Target: DUF2782 domain-containing protein from Salinicola.

Target sequence: MARWPRTTLLLTVLLIGGLSLPAFGQSAVQPRITSQQDDQRTIDEYRVNGKLYAIRIAPNDGKAYFLYDDNGDGDFKRIDAPSVPVPDWVQND

Starting nanobody (VHH, numbered sequentially along the chain): QLQLVESGGGLVQAGGSMRLSCAASRNLGIQIVGWHRQAPGKQRELVAKILIDRTKYADSVKGRFTISRDNTKNTVYLQMNSLKVEDTAVYYCAAWDPLNDASYWGQGTQVTVSS

In silico complex, binder last:
């Protein structure tokens, strides 16, 4: 002589905020990375469509940095950052 | 110690062609290698440079000069076509090592373009 009440449990949606919004200008293109090691560092070459646009230099005893050609003119500039974007100039055929 | 040796300079008539060579004493890796020139009474200027397979040229030589490298010979070339009297200079091979911020220079080779 007891009826079980129907209980509707509302799921609390846990929001993991902030993951999707900082991606303005995010590139979907994946570079081809070719790595080599010498006695003192790791050197990574970054290519898209066969075009070299960045070189990551990771010294064994120091912070990694990039040599980066942002506009395709052949001048590589030192960038002290954990990553560099894929530039627009390598993404065109 | 990286050593650079230029060759191929000399006398050529205007409109002619010449190829300069820069032999390195060891593997060039990620060094930026280039050609500079100094005419009498002028400051030394960049002509062309190459990093791996990427190139840059001075505006005055674009379309006439081509820089290239042969990694099997540790050699960088400057092919100079359609030469002009104003191309007369001492041409220097130079390498810049970004890992050590070190520059290396050859002794230079004279290029003389006669009219």
């Amino acid at each position: 002589m007891a009826r079980w009440p129907r209980t509707t449990l509302l799921l609390t949606v846990l929001l993991i905020g902030g993951l999707s919004l900082p991606a303005f200008g995010q590139s979907a293109v994946q570079p081809r990375i070719t790595s080599q090691q010498d006695d003192q560092r790791t050197i990574d070459e970054y290519r898209v469509n066969g075009k070299l646009y960045a070189i990551r230099i990771a010294p064994n005893d120091g912070k990694a940095y990039f040599l980066y050609d942002d506009n395709g003119d052949g001048d590589f500039k030192r960038i002290d950052a954990p990553s560099v974007p894929v530039p627009d100039w390598v993404q065109n055929d | 110690q990286l050593q650079l040796v230029e060759s191929g300079g000399g006398l050529v008539q205007a409109g002619g062609s010449m190829r300069l060579s820069c032999a390195a004493s060891r593997n060039l890796g990620i060094q930026i290698v280039g050609w500079h020139r100094q005419a009498p009474g002028k400051q030394r200027e960049l002509v062309a440079k190459i990093l791996i397979d990427r190139t840059k040229y001075a505006d005055s030589v674009k379309g006439r000069f081509t820089i290239s490298r042969d990694n099997t010979k540790n050699t960088v070339y400057l092919q100079m076509n359609s030469l002009k009297v104003e191309d007369t200079a001492v041409y220097y091979c130079a390498a810049w090592d970004p890992l050590n911020d070190a520059s290396y220079w050859g002794q230079g080779t004279q290029v003389t373009v006669s009219s």

Every structure and effect on binding described here was predicted by computation rather than measured.

## Trial 1: Leu51Thr

Leu51Thr in the binder's CDR2 was predicted to be very damaging. Leucine had rested against target Ile55 and Phe76, whereas the threonine variant could not be placed reliably on the target. A shorter, polar side chain probably covered this hydrophobic patch poorly. The starting design remained the template.

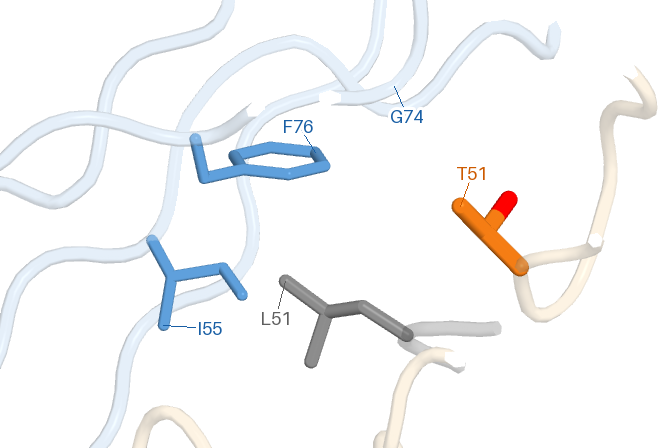
Leu51Thr, with the old side chain in gray, the new one in orange, and target Ile55, Gly74 and Phe76 in blue. In every panel, a dashed line is a polar contact in that particular model; the discussion ignores those that don't recur across predictions.

## Trial 2: Arg54Tyr and Thr55Ile

With Arg54Tyr and Thr55Ile in CDR2, the nanobody was far less likely to bind, by the model. Arg54 had formed a salt bridge with target Asp69, hydrogen-bonded to the backbone of target Leu52 and Gly72, and lain against target Leu52, Phe76 and Trp89. Binder Thr55 had only grazed target Asp73 and Gly74. No dependable complex emerged, and losing the arginine seemed the likelier cause.

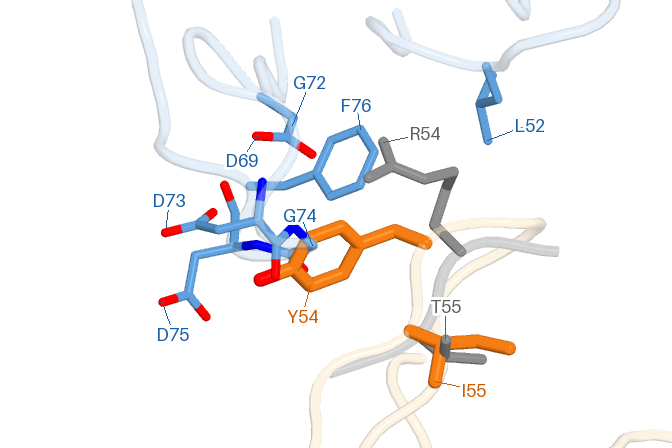
Arg54Tyr and Thr55Ile laid onto the template's pose, near target Leu52, Asp69, Asp73 and Phe76.

## Trial 3: Arg54Tyr and Leu99Tyr

Pairing Arg54Tyr with Leu99Tyr in CDR3 was predicted to be severely damaging. Besides removing the arginine, it replaced a leucine that had touched target Arg41 and Ile57. The variant's position was uncertain, and the two effects could not be separated.

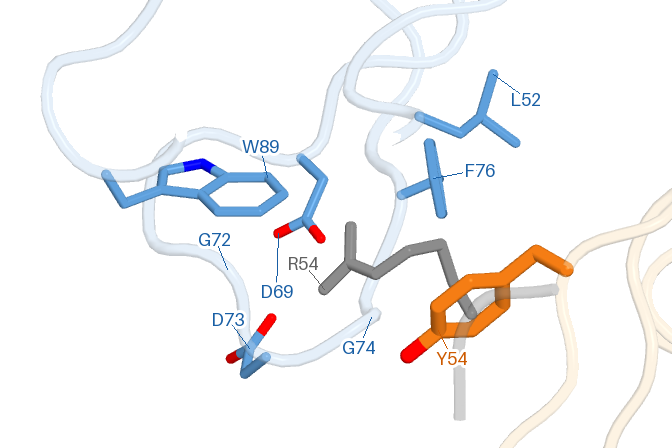
Arg54Tyr with target Leu52, Asp69, Phe76 and Trp89.

## Trial 4: Ile52Val and Arg54Tyr

Ile52Val with Arg54Tyr made binding much less likely, by the model. Binder Ile52 in CDR2 had sat against target Glu45, Leu52 and Ile55. As with the earlier Tyr54 variants, no trustworthy arrangement was found, which cast suspicion on the shared tyrosine without isolating it.

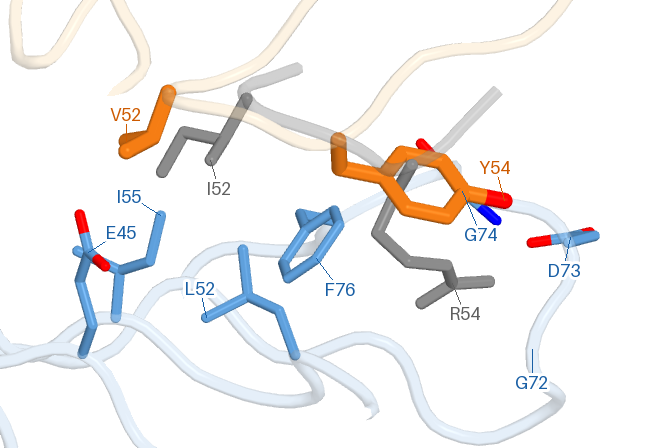
Ile52Val and Arg54Tyr with target Glu45, Leu52, Ile55 and Phe76.

## Trial 5: Arg54Ser

Arg54Ser alone was predicted to be damaging. Of the arginine's partners, serine kept only target Phe76. Being short and uncharged, it could not pair with target Asp69 and apparently lacked the reach for the backbone hydrogen bonds.

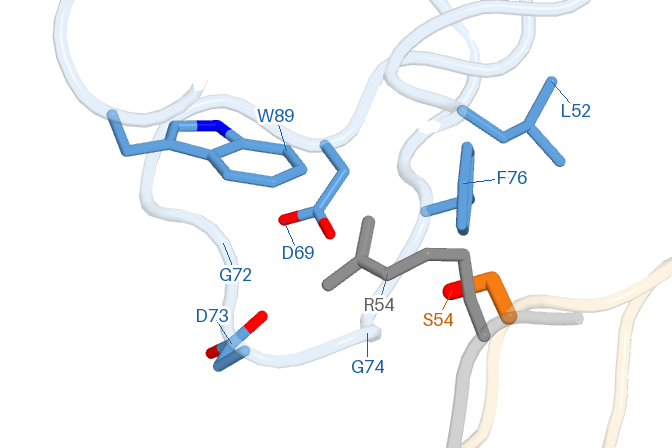
Arg54Ser with target Leu52, Asp69, Gly72 and Phe76.

## Trial 6: Ile52Tyr

Ile52Tyr was predicted to be tolerated but no better, so the template stayed. Tyrosine kept the isoleucine's packing partners and added hydrogen bonds to target Gln36 and Glu45. Binder Ile30 and Trp96 gained contact with target Arg41 and Leu67, respectively, and binder Leu99 traded target Ile57 for Pro59. The salt bridge from binder Asp53 to target Arg47 disappeared, perhaps cancelling the gains.

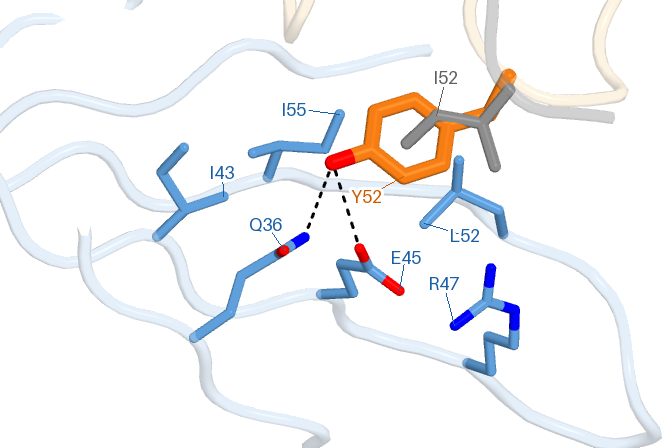
Ile52Tyr with target Gln36, Glu45, Arg47 and Leu52.

## Trial 7: Leu51Tyr and Leu99Gln

By the model, Leu51Tyr with Leu99Gln left the design far less likely to bind. Tyr51 retained target Ile55 and Phe76 and reached Leu67. Gln99 lost target Ile57 but made a hydrogen bond to target Arg41 and a backbone one to Tyr65. Binder Ile30 picked up target Arg41, while binder Lys56 left target Gly74. These shifts did not readily explain so large a drop.

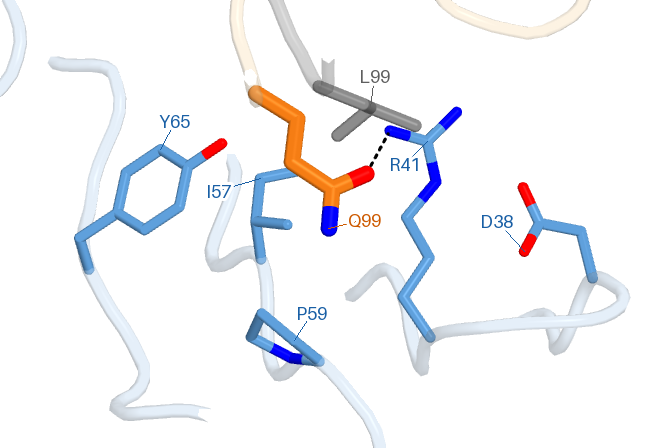
Leu99Gln with target Arg41, Ile57, Pro59 and Tyr65.

## Trial 8: Ile30Val and Gln31Leu

The CDR1 substitutions Ile30Val and Gln31Leu were predicted to be advantageous, and both entered the template. Ile30 had touched target Ile43 and Ile57, while the smaller valine touched only Ile43. Neither residue at binder position 31 made lasting contact with the target. The contacts did not explain the gain, and neither substitution could be credited alone.

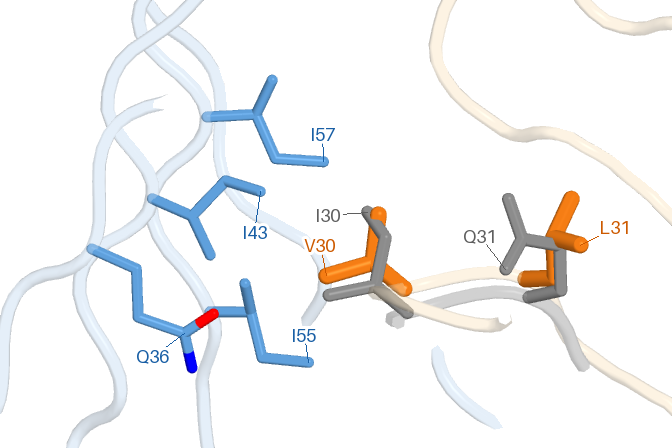
Ile30Val and Gln31Leu with target Gln36, Ile43, Ile55 and Ile57.

## Trial 9: Ile52His

On the new template, Ile52His was predicted to be highly damaging. Histidine hydrogen-bonded to target Glu45 but lost target Ile55. The bridge from binder Asp53 to target Arg47 also went, as did packing of binder Lys56 and Leu99 against target Asp75 and Arg41, respectively. New contacts from binder Val30 to target Ile57 and binder Pro98 to target Arg78 did not compensate. Since the tolerated tyrosine also lost the bridge, leaving target Ile55 may have been the important difference.

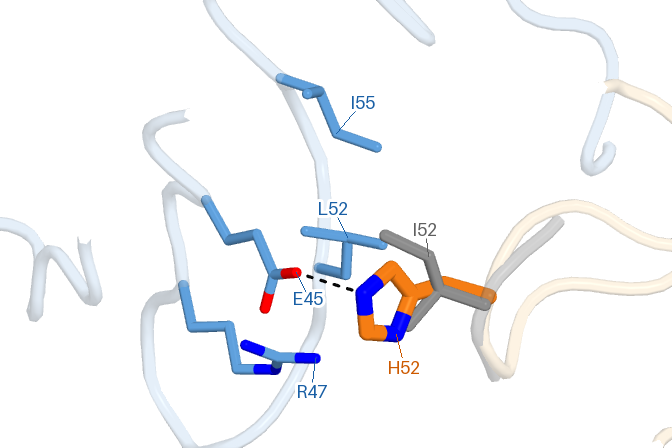
Ile52His with target Glu45, Arg47, Leu52 and Ile55.

## Trial 10: Val30Leu and Arg54Lys

A variant carrying Val30Leu and Arg54Lys was much less likely to bind, by the model. Leu30 added contact with target Ile55, and binder Lys56 shifted its packing from target Asp75 to Asp73. Lys54 still paired with target Asp69 and touched Leu52, but lost the backbone hydrogen bonds and target Phe76 and Trp89. This suggested that charge alone could not replace arginine's flat, hydrogen-bonding guanidinium group, although Leu30 may have contributed.

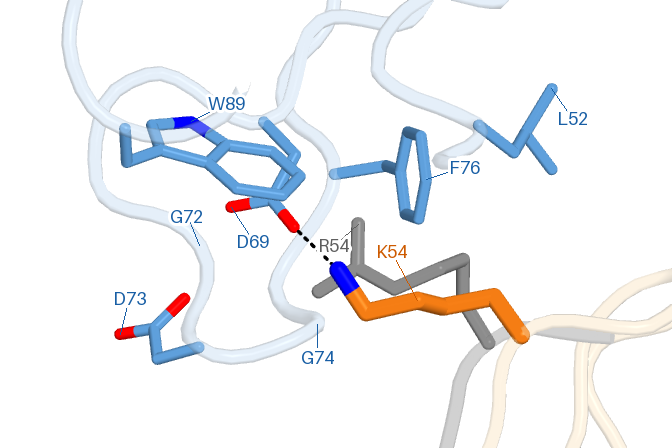
Arg54Lys with target Asp69, Gly72, Phe76 and Trp89.

## Trial 11: Leu51Tyr

Leu51Tyr by itself was predicted to be very damaging. Tyrosine kept the leucine's contacts with target Ile55 and Phe76 and added Leu67, so no lost contact explained the result. Its bulky ring or polar hydroxyl may have fitted the hydrophobic patch badly.

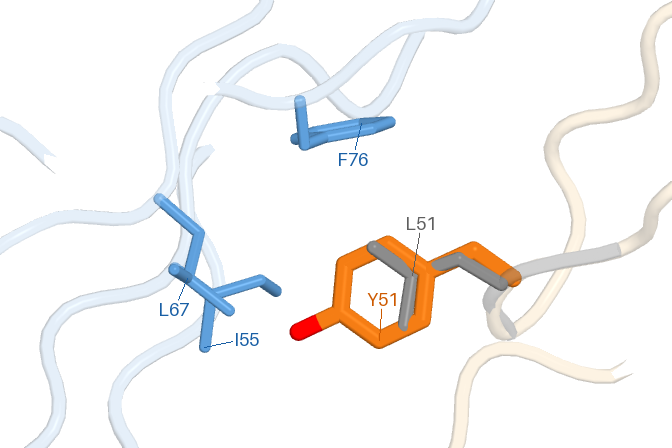
Leu51Tyr with target Ile55, Leu67 and Phe76.

## Trial 12: Trp96Val and Asp97Tyr

Trp96Val and Asp97Tyr in CDR3 made binding less likely, by the model. The original residues had only brushed target Leu67 and Arg41, respectively, and their replacements held no stable contact. Binder Leu99 also lost target Arg41, so the pair may have helped position the loop.

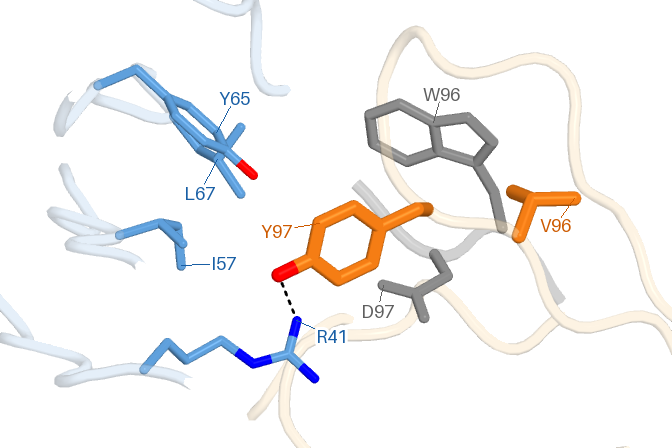
Trp96Val and Asp97Tyr with target Arg41, Ile57, Tyr65 and Leu67.

## Trial 13: Asp53Asn and Leu99Arg

Together, Asp53Asn in CDR2 and Leu99Arg in CDR3 were predicted to be severely damaging. Asp53 had paired with target Arg47, and Leu99 had touched target Arg41 and Pro59, with a backbone hydrogen bond to Tyr65. The variant could not be positioned with confidence. Making the binder more positive opposite these target arginines was plausibly unfavorable.

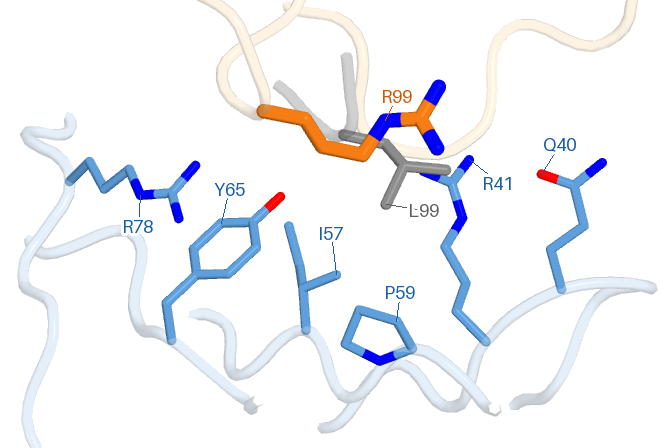
Leu99Arg with target Arg41, Pro59, Tyr65 and Arg78.

## Trial 14: Pro98Thr

Pro98Thr in CDR3 made the nanobody more likely to bind, by the model, and was carried forward. Proline had lain against target Ile57 and Leu67, with a backbone hydrogen bond to Tyr65. Threonine touched target Tyr65 and Leu67, hydrogen-bonded to Tyr65, and made a backbone hydrogen bond to target Arg78. Its hydroxyl and freer backbone may have suited this partly polar surface.

Elsewhere, target Arg41 lost binder Leu99 but gained a salt bridge with binder Asp97. Binder Val30 and Lys49 also settled against target Ile57 and Asp75, respectively.

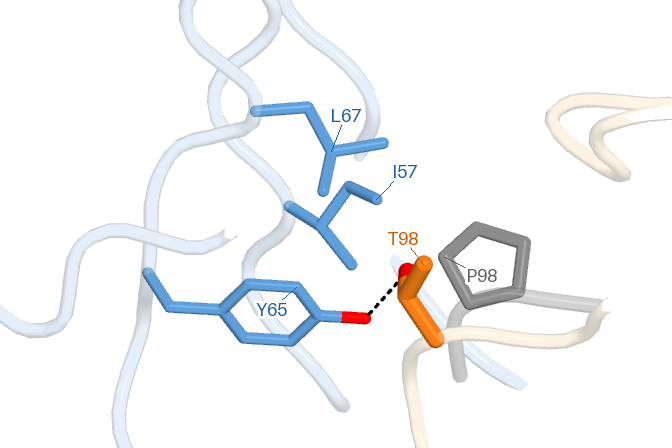
Pro98Thr with target Ile57, Tyr65 and Leu67.

## Trial 15: Arg54Leu

Arg54Leu was predicted to be highly damaging to the updated template. No reliable complex was obtained. Leucine's nonpolar side chain could supply neither the salt bridge to target Asp69 nor the hydrogen bonds to the target backbone, which probably accounted for part of the loss.

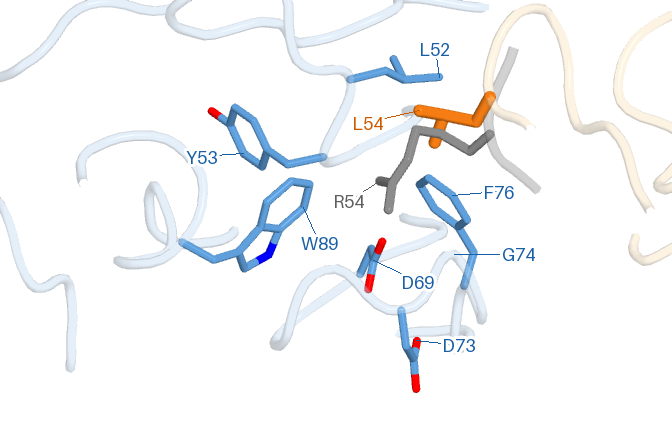
Arg54Leu with target Leu52, Asp69, Phe76 and Trp89.

## Trial 16: Arg54Ser

Repeated on this template, Arg54Ser again left the design less likely to bind, by the model. The arginine's network shrank to contact with target Phe76, suggesting that the CDR1 and CDR3 changes had not made it dispensable.

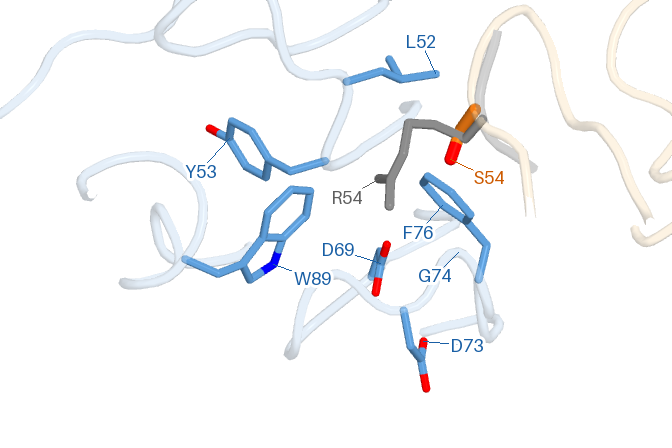
Arg54Ser with target Leu52, Tyr53, Asp69 and Phe76.

## Trial 17: Lys56Tyr and Ser103Thr

Lys56Tyr in CDR2 with Ser103Thr in CDR3 was predicted to be neutral and was not kept. Tyrosine gave up the lysine's salt bridges to target Asp73 and Asp75 but lay along that loop, from Asp73 to Asp75. Binder position 103 had no persistent contact before or after, and binder Asp97 lost its bridge to target Arg41. The ring's packing may have offset the lost charge pairs.

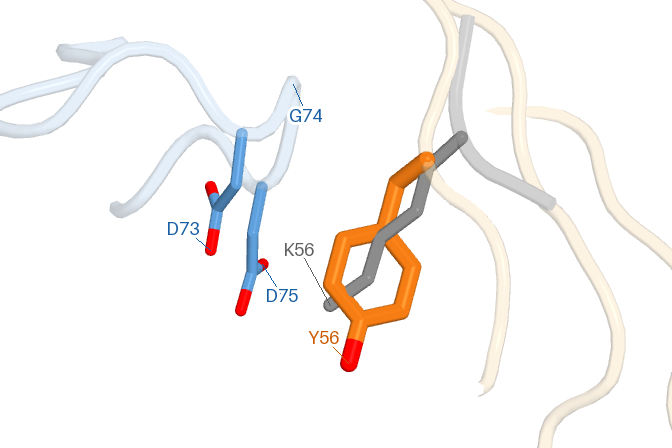
Lys56Tyr with target Asp73, Gly74 and Asp75.

## Resulting design

The best design came from trial 14 and carried Ile30Val, Gln31Leu and Pro98Thr. By the model, it was far more likely to bind than the starting nanobody, and its interface was predicted with confidence.

Final sequence: QLQLVESGGGLVQAGGSMRLSCAASRNLGVLIVGWHRQAPGKQRELVAKILIDRTKYADSVKGRFTISRDNTKNTVYLQMNSLKVEDTAVYYCAAWDTLNDASYWGQGTQVTVSS

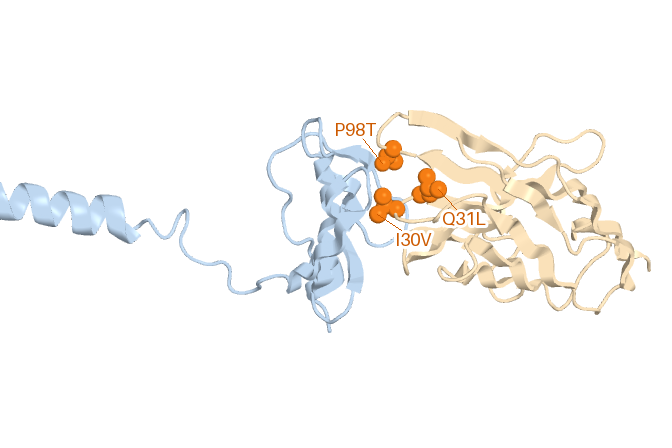
The final complex, with the target in pale blue, the binder in pale orange, and the Ile30Val, Gln31Leu and Pro98Thr side chains as orange spheres.

## What the predictions favored

CDR2 carried much of the interface. The predictions favored arginine at binder position 54, joining target Asp69, nearby backbone and aromatic residues. They favored leucine at binder position 51, against target Ile55 and Phe76, and isoleucine or tyrosine at binder position 52, reaching target Ile55. Complementary charges surrounded this core: binder Asp53 met target Arg47, and binder Lys49 and Lys56 met the acidic target loop, although a variant with Tyr56 was tolerated.

In CDR3, the predictions favored the small, polar Thr98 beside target Tyr65, with binder Asp97 facing target Arg41 and binder Leu99 against target Pro59. In CDR1, they favored the hydrophobic Val30 and Leu31 as a pair.

The binder changes to avoid were replacing Arg54, putting threonine or tyrosine at position 51, and putting histidine at 52. On the evidence of paired substitutions only, the predictions also disfavored replacing binder Trp96 and Asp97 together, or making the binder more positive opposite target Arg41 and Arg47.